# Nanobody edits against a Cohnella YCII-related domain-containing protein

The target, a YCII-related domain-containing protein from Cohnella: MADFIVELPVLDASKAEKHLKAHIEFLDRLRESGVVLANGRFADGSGGLVIYRGESRESVQELVERDPFVANGVRSYIIREWLAKWGAGPSAARDLSGH

The starting nanobody (VHH): QVQLQESGGGLVMTGGSLRLSCAVSGRISDVLAVAWFRQAPGKEREFVSGMVLINGRTYSADSVKDRFTISRDKTKNTVYLQMNSLKPEDTAVYYCAAVLLFGSTISNLRTRGDYWGQGTQVTVSS

Structure prediction before any mutation:
Amino acid sequence: MADFIVELPVLDASKAEKHLKAHIEFLDRLRESGVVLANGRFADGSGGLVIYRGESRESVQELVERDPFVANGVRSYIIREWLAKWGAGPSAARDLSGH
Amino acid sequence: QVQLQESGGGLVMTGGSLRLSCAVSGRISDVLAVAWFRQAPGKEREFVSGMVLINGRTYSADSVKDRFTISRDKTKNTVYLQMNSLKPEDTAVYYCAAVLLFGSTISNLRTRGDYWGQGTQVTVSS
């Protein structure tokens, strides 16, 4: 398993309203499952970021291409494998014996 | 379309073991997770154990996590539920369900399935 940063820059904002609900539901399901570790939009409105955990770049790309914003031309995508080092989070701070 | 077929149910003594199988066919690439649920007579259906197919992550109800193990055989597109140390309280019809990448409602891996099998009876006697 490896981590991937997926940028989703805006391609055609006029299509966003039509596909927004499906895009949110797609990411919600993947986040609940642990396939997506985190996602969010950039505050400047330029697009969004999704952090995937997957077996390969190819498997992540297949999922990314099924994202309703990508599939319908609302956003494009850029995938980079990320050798992440994770910081302490709220749950890690609470559990200092965590392994 | 996704189809699911359960097998492996039966009668077993308290403390015994069973392995249930869920054969998955159709558009398997649409399936995010496969989960087992059970329903005892007069009770609501409850979540038992599930697996996210894409990453292999497993998740289980607290009441069974020490006794039940979920696994899969990718070559057969089959998900297994190994049930050990069975108790009379485990008596139920067991259903497997598929959760799709694209569902019709709010997703929750522990409460909903998009497609369901017909169920297999498990009976644990004293």
């Amino acid at each position: 398993m490896a981590d991937f940063i997926v940028e989703l820059p805006v391609l055609d904002a006029s299509k966003a309203e039509k596909h927004l609900k499906a895009h949110i539901e797609f990411l919600d399901r993947l986040r609940e499952s642990g396939v997506v570790l985190a996602n969010g939009r950039f505050a400047d409105g330029s697009g969004g970021l999704v952090i995937y955990r997957g077996e390969s770049r190819e498997s992540v790309q297949e999922l990314v291409e099924r994202d309703p914003f990508v599939a319908n031309g609302v956003r494009s995508y850029i995938i980079r494998e990320w050798l992440a080092k994770w910081g302490a989070g709220p749950s890690a701070a609470r559990d200092l014996s965590g392994h | 379309q996704v189809q699911l077929q359960e097998s492996g149910g039966g009668l077993v003594m308290t403390g015994g073991s069973l392995r249930l199988s869920c054969a998955v066919s159709g558009r398997i690439s649409d399936v995010l997770a496969v989960a087992w649920f059970r329903q005892a007579p007069g009770k609501e259906r409850e979540f038992v154990s599930g697996m996210v197919l894409i990453n292999g992550r497993t998740y289980s109800a607290d009441s069974v996590k020490d006794r039940f193990t979920i696994s899969r055989d990718k070559t057969k597109n089959t998900v297994y539920l190994q049930m050990n140390s069975l108790k009379p309280e485990d008596t139920a019809v067991y259903y497997c369900a598929a959760v799709l990448l694209f569902g019709s409602t709010i997703s929750n891996l522990r409460t909903r399935g998009d497609y369901w099998g017909q169920g297999t009876q498990v009976t644990v006697s004293s």

The site centres on two helical stretches of the target, one bearing Phe26, Arg29, Glu32 and Ser33, the other Leu63, Arg66 and Pro68, with Val35 and Glu55 in nearby loops. All three binder CDRs touch the site. Numbering is sequential along each chain and follows no antibody scheme.

All structures and binding effects here are computed, not measured. Each variant is built on and compared with the baseline, the best design so far.

## S29R+I54V

After S29R+I54V, the binder is predicted to bind about as before. In CDR1, the new arginine keeps serine's backbone hydrogen bond to target Arg66 but brings a like charge near it. In CDR2, valine rests against target Val35 and Leu63 as isoleucine does. Neither edit is kept.

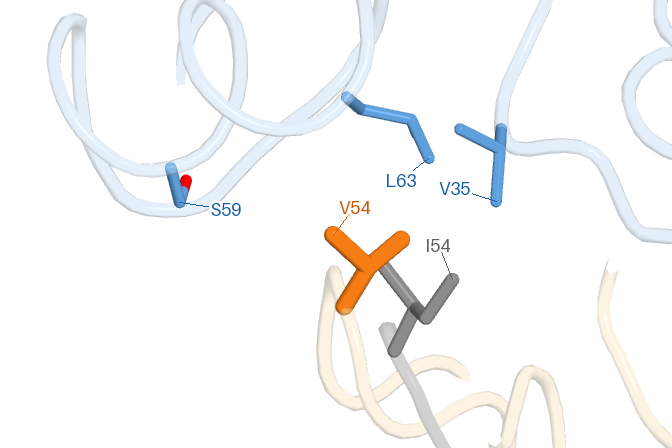
I54V beside target Val35, Ser59 and Leu63, with the old side chain gray, the new one orange and target residues blue. Each close-up shows one of several predicted models, with close polar atoms joined by dashes; the discussion ignores those that don't recur across predictions.

## S104P+T105G

Against the baseline, S104P+T105G is predicted to bind better. These previously little-engaged CDR3 positions gain backbone hydrogen bonds, Pro104 to target Arg29 and Gly105 to target Glu25. Binder Phe102 adds another to target Arg29, while binder Lys74 loses its salt bridge with target Glu55. Rigid proline beside flexible glycine may favor a better-fitting turn. Both edits are kept.

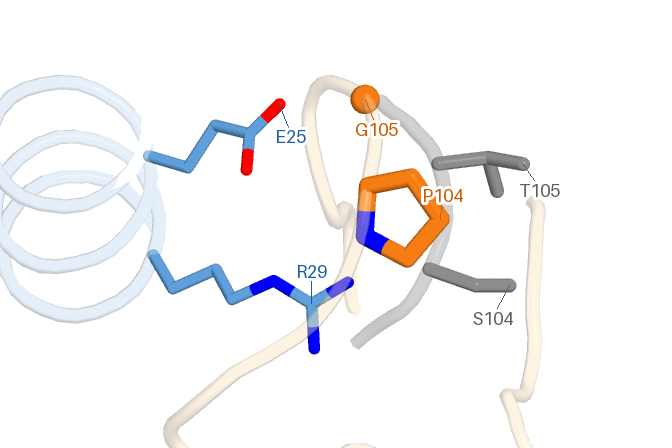
S104P+T105G with target Glu25 and Arg29.

## S29Y+L32F+L109N

Carrying S29Y+L32F+L109N, the binder is predicted to bind far worse than the baseline. Beforehand, binder Ser29 bonds through its backbone to target Arg66, binder Leu32 lies against target Arg29, Leu30 and Ser33, and binder Leu109 also meets that serine. The variant cannot be placed reliably, so its contacts offer no explanation. It is dropped.

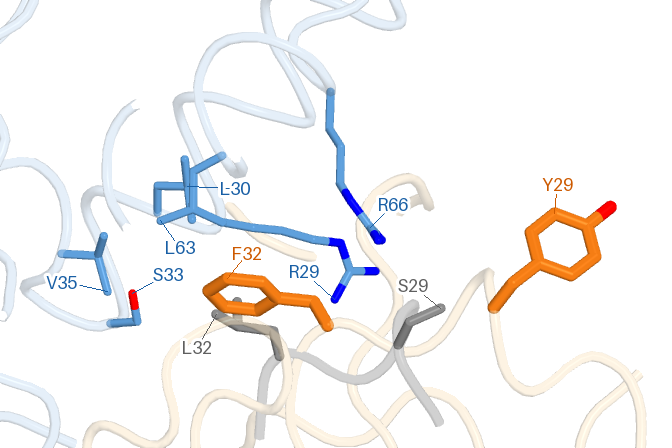
S29Y+L32F with target Arg29, Leu30, Ser33 and Arg66.

## I106K

After I106K, the binder is expected to bind more tightly. Neither side chain at this CDR3 position steadily touches the target. Elsewhere, binder Arg57 gains hydrogen bonds to the backbone of target Glu32 and Ser33, while binder Pro104 loses its bond to target Arg29. The benefit may be indirect, or lysine may suit the acidic surface nearby. The edit is kept.

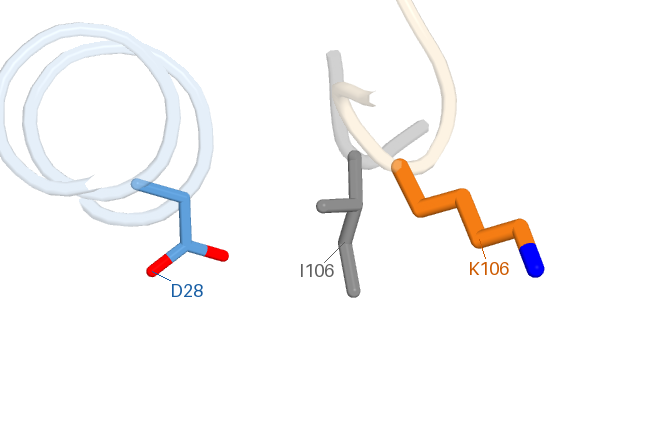
I106K with target Asp28.

## Y59W+F102Y+S107D

Relative to the baseline, Y59W+F102Y+S107D is computed to bind worse. Binder Phe102 packs against target Phe26, Arg66 and Pro68; tyrosine trades the arginine packing for hydrogen bonds. Binder Ser107 hydrogen-bonds to target Glu32, which aspartate only grazes, perhaps because the two acids repel. Binder position 59 makes little contact either way. No edit can be singled out, and none is kept.

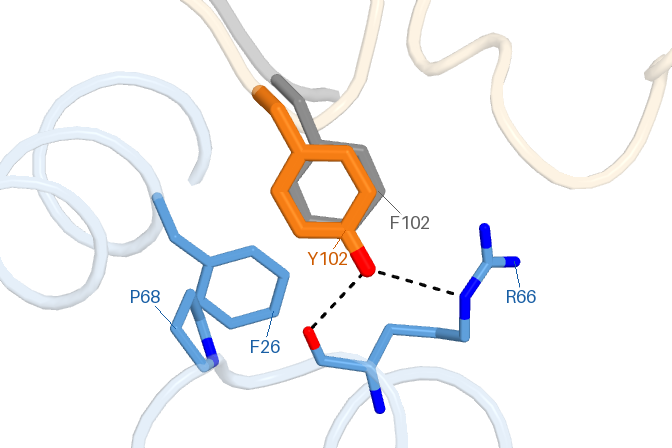
F102Y with target Phe26, Arg66 and Pro68.

## N55T+S107Y

Carrying N55T+S107Y, the binder is expected to bind worse than the baseline. Threonine trades asparagine's hydrogen bond to the target Ser33 backbone for packing against target Met1 and Val35. Tyrosine extends serine's packing from target Arg29 to Glu32 and Ser33. However, binder Arg57 loses its hold on those last two residues, which may outweigh the gains. The baseline stands.

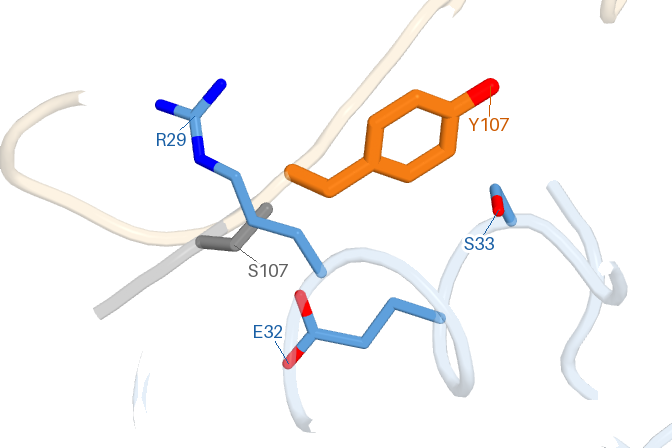
S107Y with target Arg29, Glu32 and Ser33.

## I54V+N55T+R57N+S107Y

After I54V+N55T+R57N+S107Y, the binder is predicted to bind more tightly. Binder Tyr107 again covers target Arg29, Glu32 and Ser33, while binder Asn57 gives up arginine's bonds there. Binder Val54 keeps its packing and adds a backbone-to-backbone hydrogen bond with target Glu55, which also gains a salt bridge with framework Arg72. Binder Thr55 reaches target Met1, Val35 and Arg53.

Adding I54V+R57N thus makes an unfavorable pair useful, possibly by settling CDR2 nearer target Glu55. All four edits are kept.

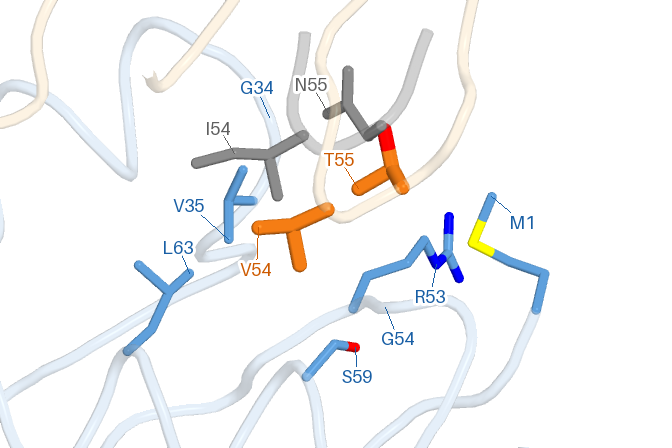
I54V+N55T with target Met1, Val35, Arg53 and Leu63.

## S29R+R112N+G113I

Against the baseline, S29R+R112N+G113I is predicted to bind better. Binder position 29 retains its backbone bond to target Arg66, and binder position 113 still has no steady contact. R112N removes a positive charge close to target Arg29, which gains a hydrogen bond with the binder's Leu101 backbone. Relief of repulsion is plausible, though no variant isolates it. All three edits are kept.

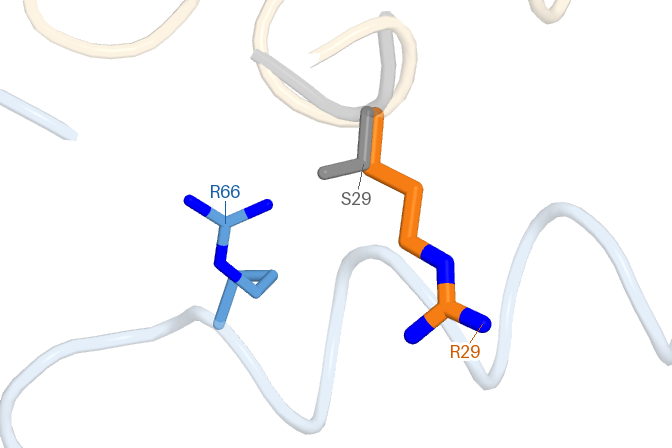
S29R with target Arg66.

## L32Y+D114S

Carrying L32Y+D114S, the binder is predicted to bind like the baseline. Tyrosine keeps leucine's contact with target Leu30, reaches target Val35 and hydrogen-bonds to target Ser33. Serine forfeits aspartate's salt bridge with target Arg29. The binder's own Arg29 swaps its bond to target Arg66 for a salt bridge with target Glu65. Gains and losses may cancel, and the baseline stands.

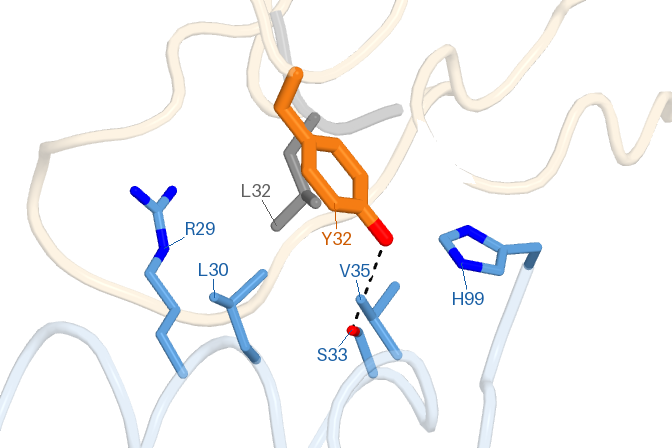
L32Y with target Leu30, Ser33 and Val35.

## G103L+N112K

After G103L+N112K, the binder is expected to bind more loosely. Leucine preserves glycine's backbone bond to target Arg29, but lysine loses asparagine's faint contact there, and binder Leu32 leaves target Leu30. Restored positive charge or reduced loop flexibility could be responsible. Neither edit is kept.

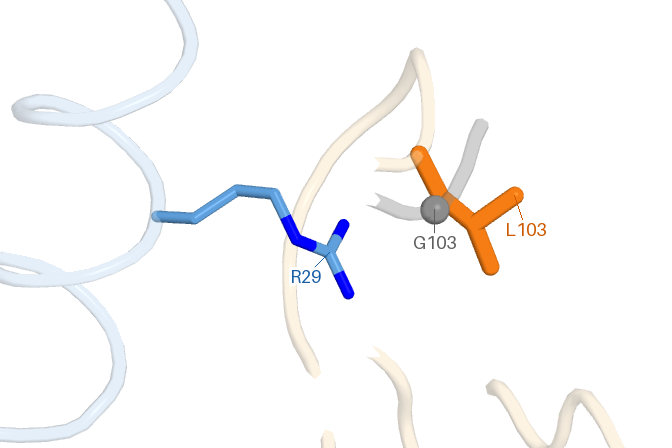
G103L with target Arg29.

## D114Y

Compared with the baseline, D114Y is computed to bind far worse. Aspartate's salt bridge with target Arg29 gives way to a hydrogen bond and packing from tyrosine. The lost charge probably matters, but serine is tolerated here alongside L32Y, so the ring's bulk may also contribute. The edit is dropped.

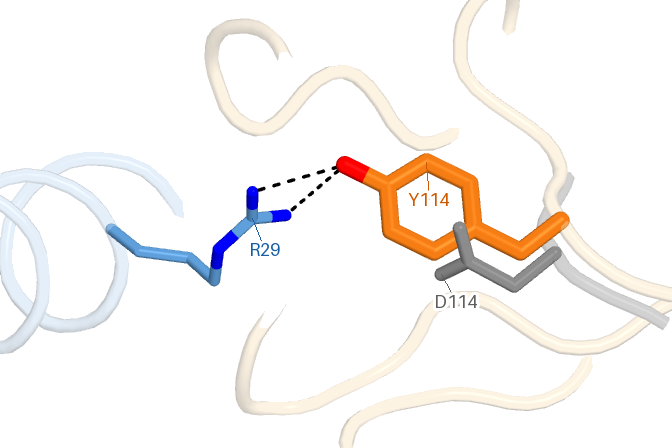
D114Y with target Arg29.

## K106N+Y107S

Carrying K106N+Y107S, the binder is expected to bind far worse than the baseline. Binder Lys106 by now packs against target Glu32, and binder Tyr107 spans target Arg29, Glu32 and Ser33. The smaller replacements surrender much of that coverage. Binder Leu101, Gly103 and Gly105 also lose their backbone bonds to target Arg29, suggesting that the larger pair helps position CDR3. The baseline stands.

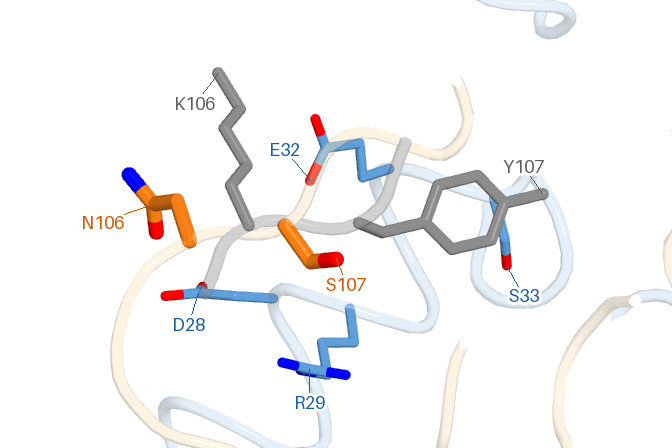
K106N+Y107S with target Asp28, Arg29, Glu32 and Ser33.

## L32W+G105D+Y107N

After L32W+G105D+Y107N, the binder is predicted to bind far more loosely. The edits enlarge a leucine lying against target Leu30 and Ser33, charge a position whose backbone bonds to target Arg29, and remove the ring covering that helix. No dependable complex emerges, leaving the cause unresolved. None is kept.

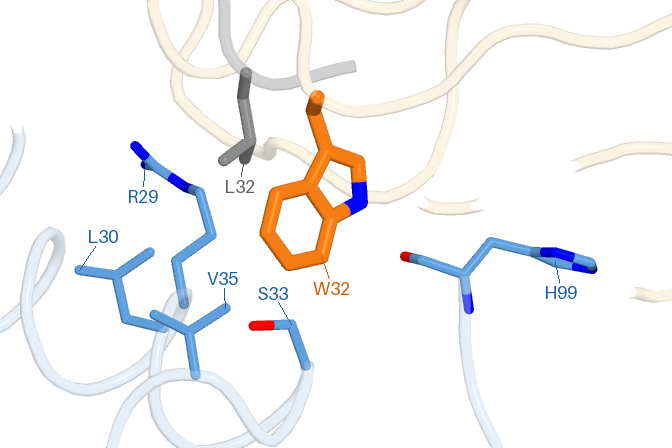
L32W with target Leu30, Ser33 and Val35.

## G56P+F102L

Against the baseline, G56P+F102L is predicted to bind far worse. Leucine retains phenylalanine's packing with target Phe26 and Pro68 but misses Arg66. Proline meets target Met1 where glycine skims target Glu55, and binder Val54 loses its backbone bond to that glutamate. Either the missing ring or a constrained CDR2 could account for the decline. Both edits are dropped.

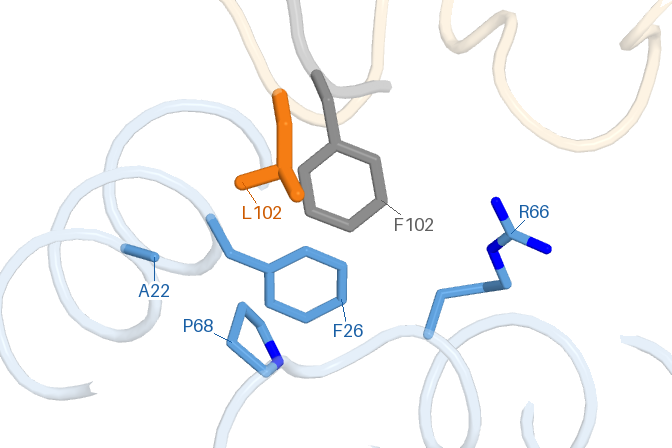
F102L with target Phe26, Arg66 and Pro68.

## F102Q+D114Y

Carrying F102Q+D114Y, the binder is computed to bind far worse than the baseline. The edits remove the ring against target Phe26, Arg66 and Pro68 and the acid paired with target Arg29. The new contacts are too uncertain to interpret. Because D114Y is very damaging alone, glutamine's share is unknown. Neither edit is kept.

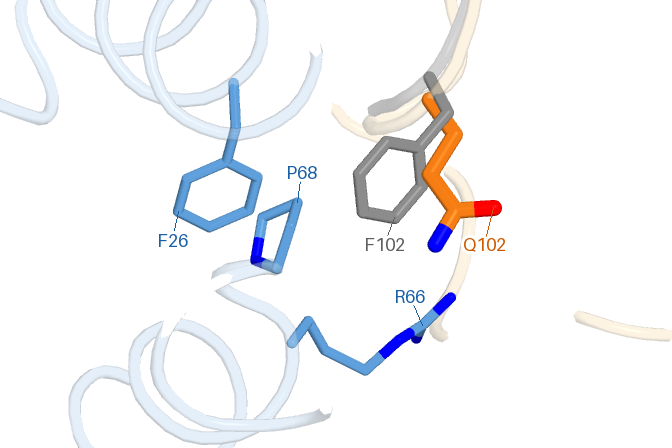
F102Q with target Phe26, Arg66 and Pro68.

## D30F+G56D+G105S

After D30F+G56D+G105S, the binder is expected to bind far more loosely. Binder Phe30 replaces a salt bridge to target Arg66 with packing, and binder Asp56 puts negative charge beside target Glu55. Binder Ser105 keeps glycine's backbone bond to target Arg29. Poorer charge matching is a reasonable inference, though the edits are not separated. The baseline stands.

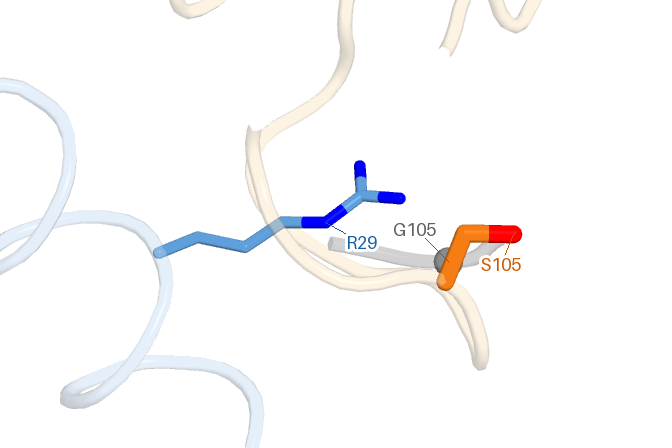
G105S with target Arg29.

## V52T+V99Q+L101R

Relative to the baseline, V52T+V99Q+L101R is predicted to bind far worse. Both valines only brush the target, whereas binder Leu101 nestles among target Phe26, Leu63 and Arg66. Arginine would plausibly suit this nonpolar, positively bordered patch poorly, but there is no trustworthy structure to support that. The edits are dropped.

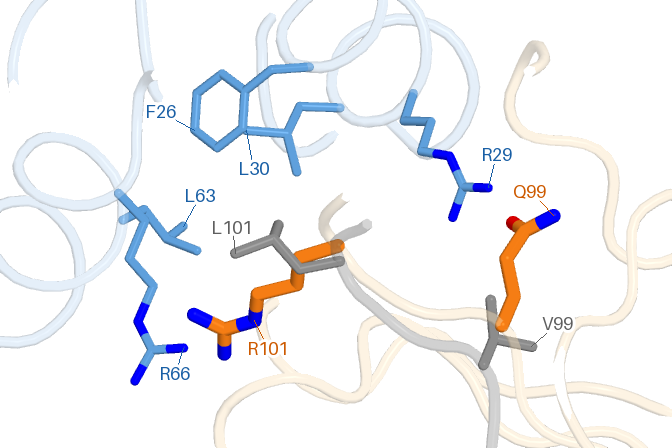
V99Q+L101R with target Phe26, Arg29, Leu63 and Arg66.

## The retained edits

The best design overall carries S29R+I54V+N55T+R57N+S104P+T105G+I106K+S107Y+R112N+G113I. It is predicted to bind far better than the start, with a confidently modelled interface.

Its sequence: QVQLQESGGGLVMTGGSLRLSCAVSGRIRDVLAVAWFRQAPGKEREFVSGMVLVTGNTYSADSVKDRFTISRDKTKNTVYLQMNSLKPEDTAVYYCAAVLLFGPGKYNLRTNIDYWGQGTQVTVSS

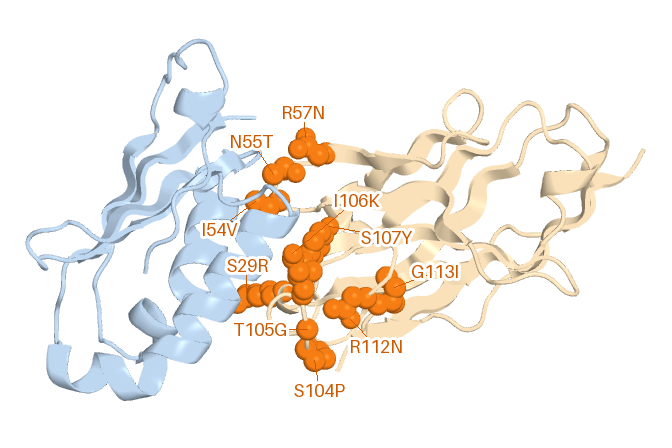
The whole final complex, with the target pale blue, the binder pale orange and side chains that differ from the start as orange spheres.

The predictions favor a binder that complements two target arginines. Binder Asp30 pairs with target Arg66 and binder Asp114 with target Arg29, which also bonds to the CDR3 backbone at positions 100, 101, 103 and 105. The Pro104–Gly105 pair may help shape that loop.

For packing, they favor binder Leu101 and aromatic Phe102 against target Phe26 and Arg66, and binder Leu32 against target Leu30. Long, positive Lys106 and aromatic Tyr107 in CDR3 suit the helix around target Glu32, although the tyrosine's gain appears only with the combined CDR2 edits. There, compact Val54 and Thr55 cover target Val35, accompanied by Asn57.

The predictions disfavor tyrosine at binder position 114 and shrinking positions 106 and 107 together. Less certainly, since the evidence comes from combined edits, they argue against replacing binder Asp30 or Phe102, charging binder position 101, and placing like charges near target Arg29 or Glu55.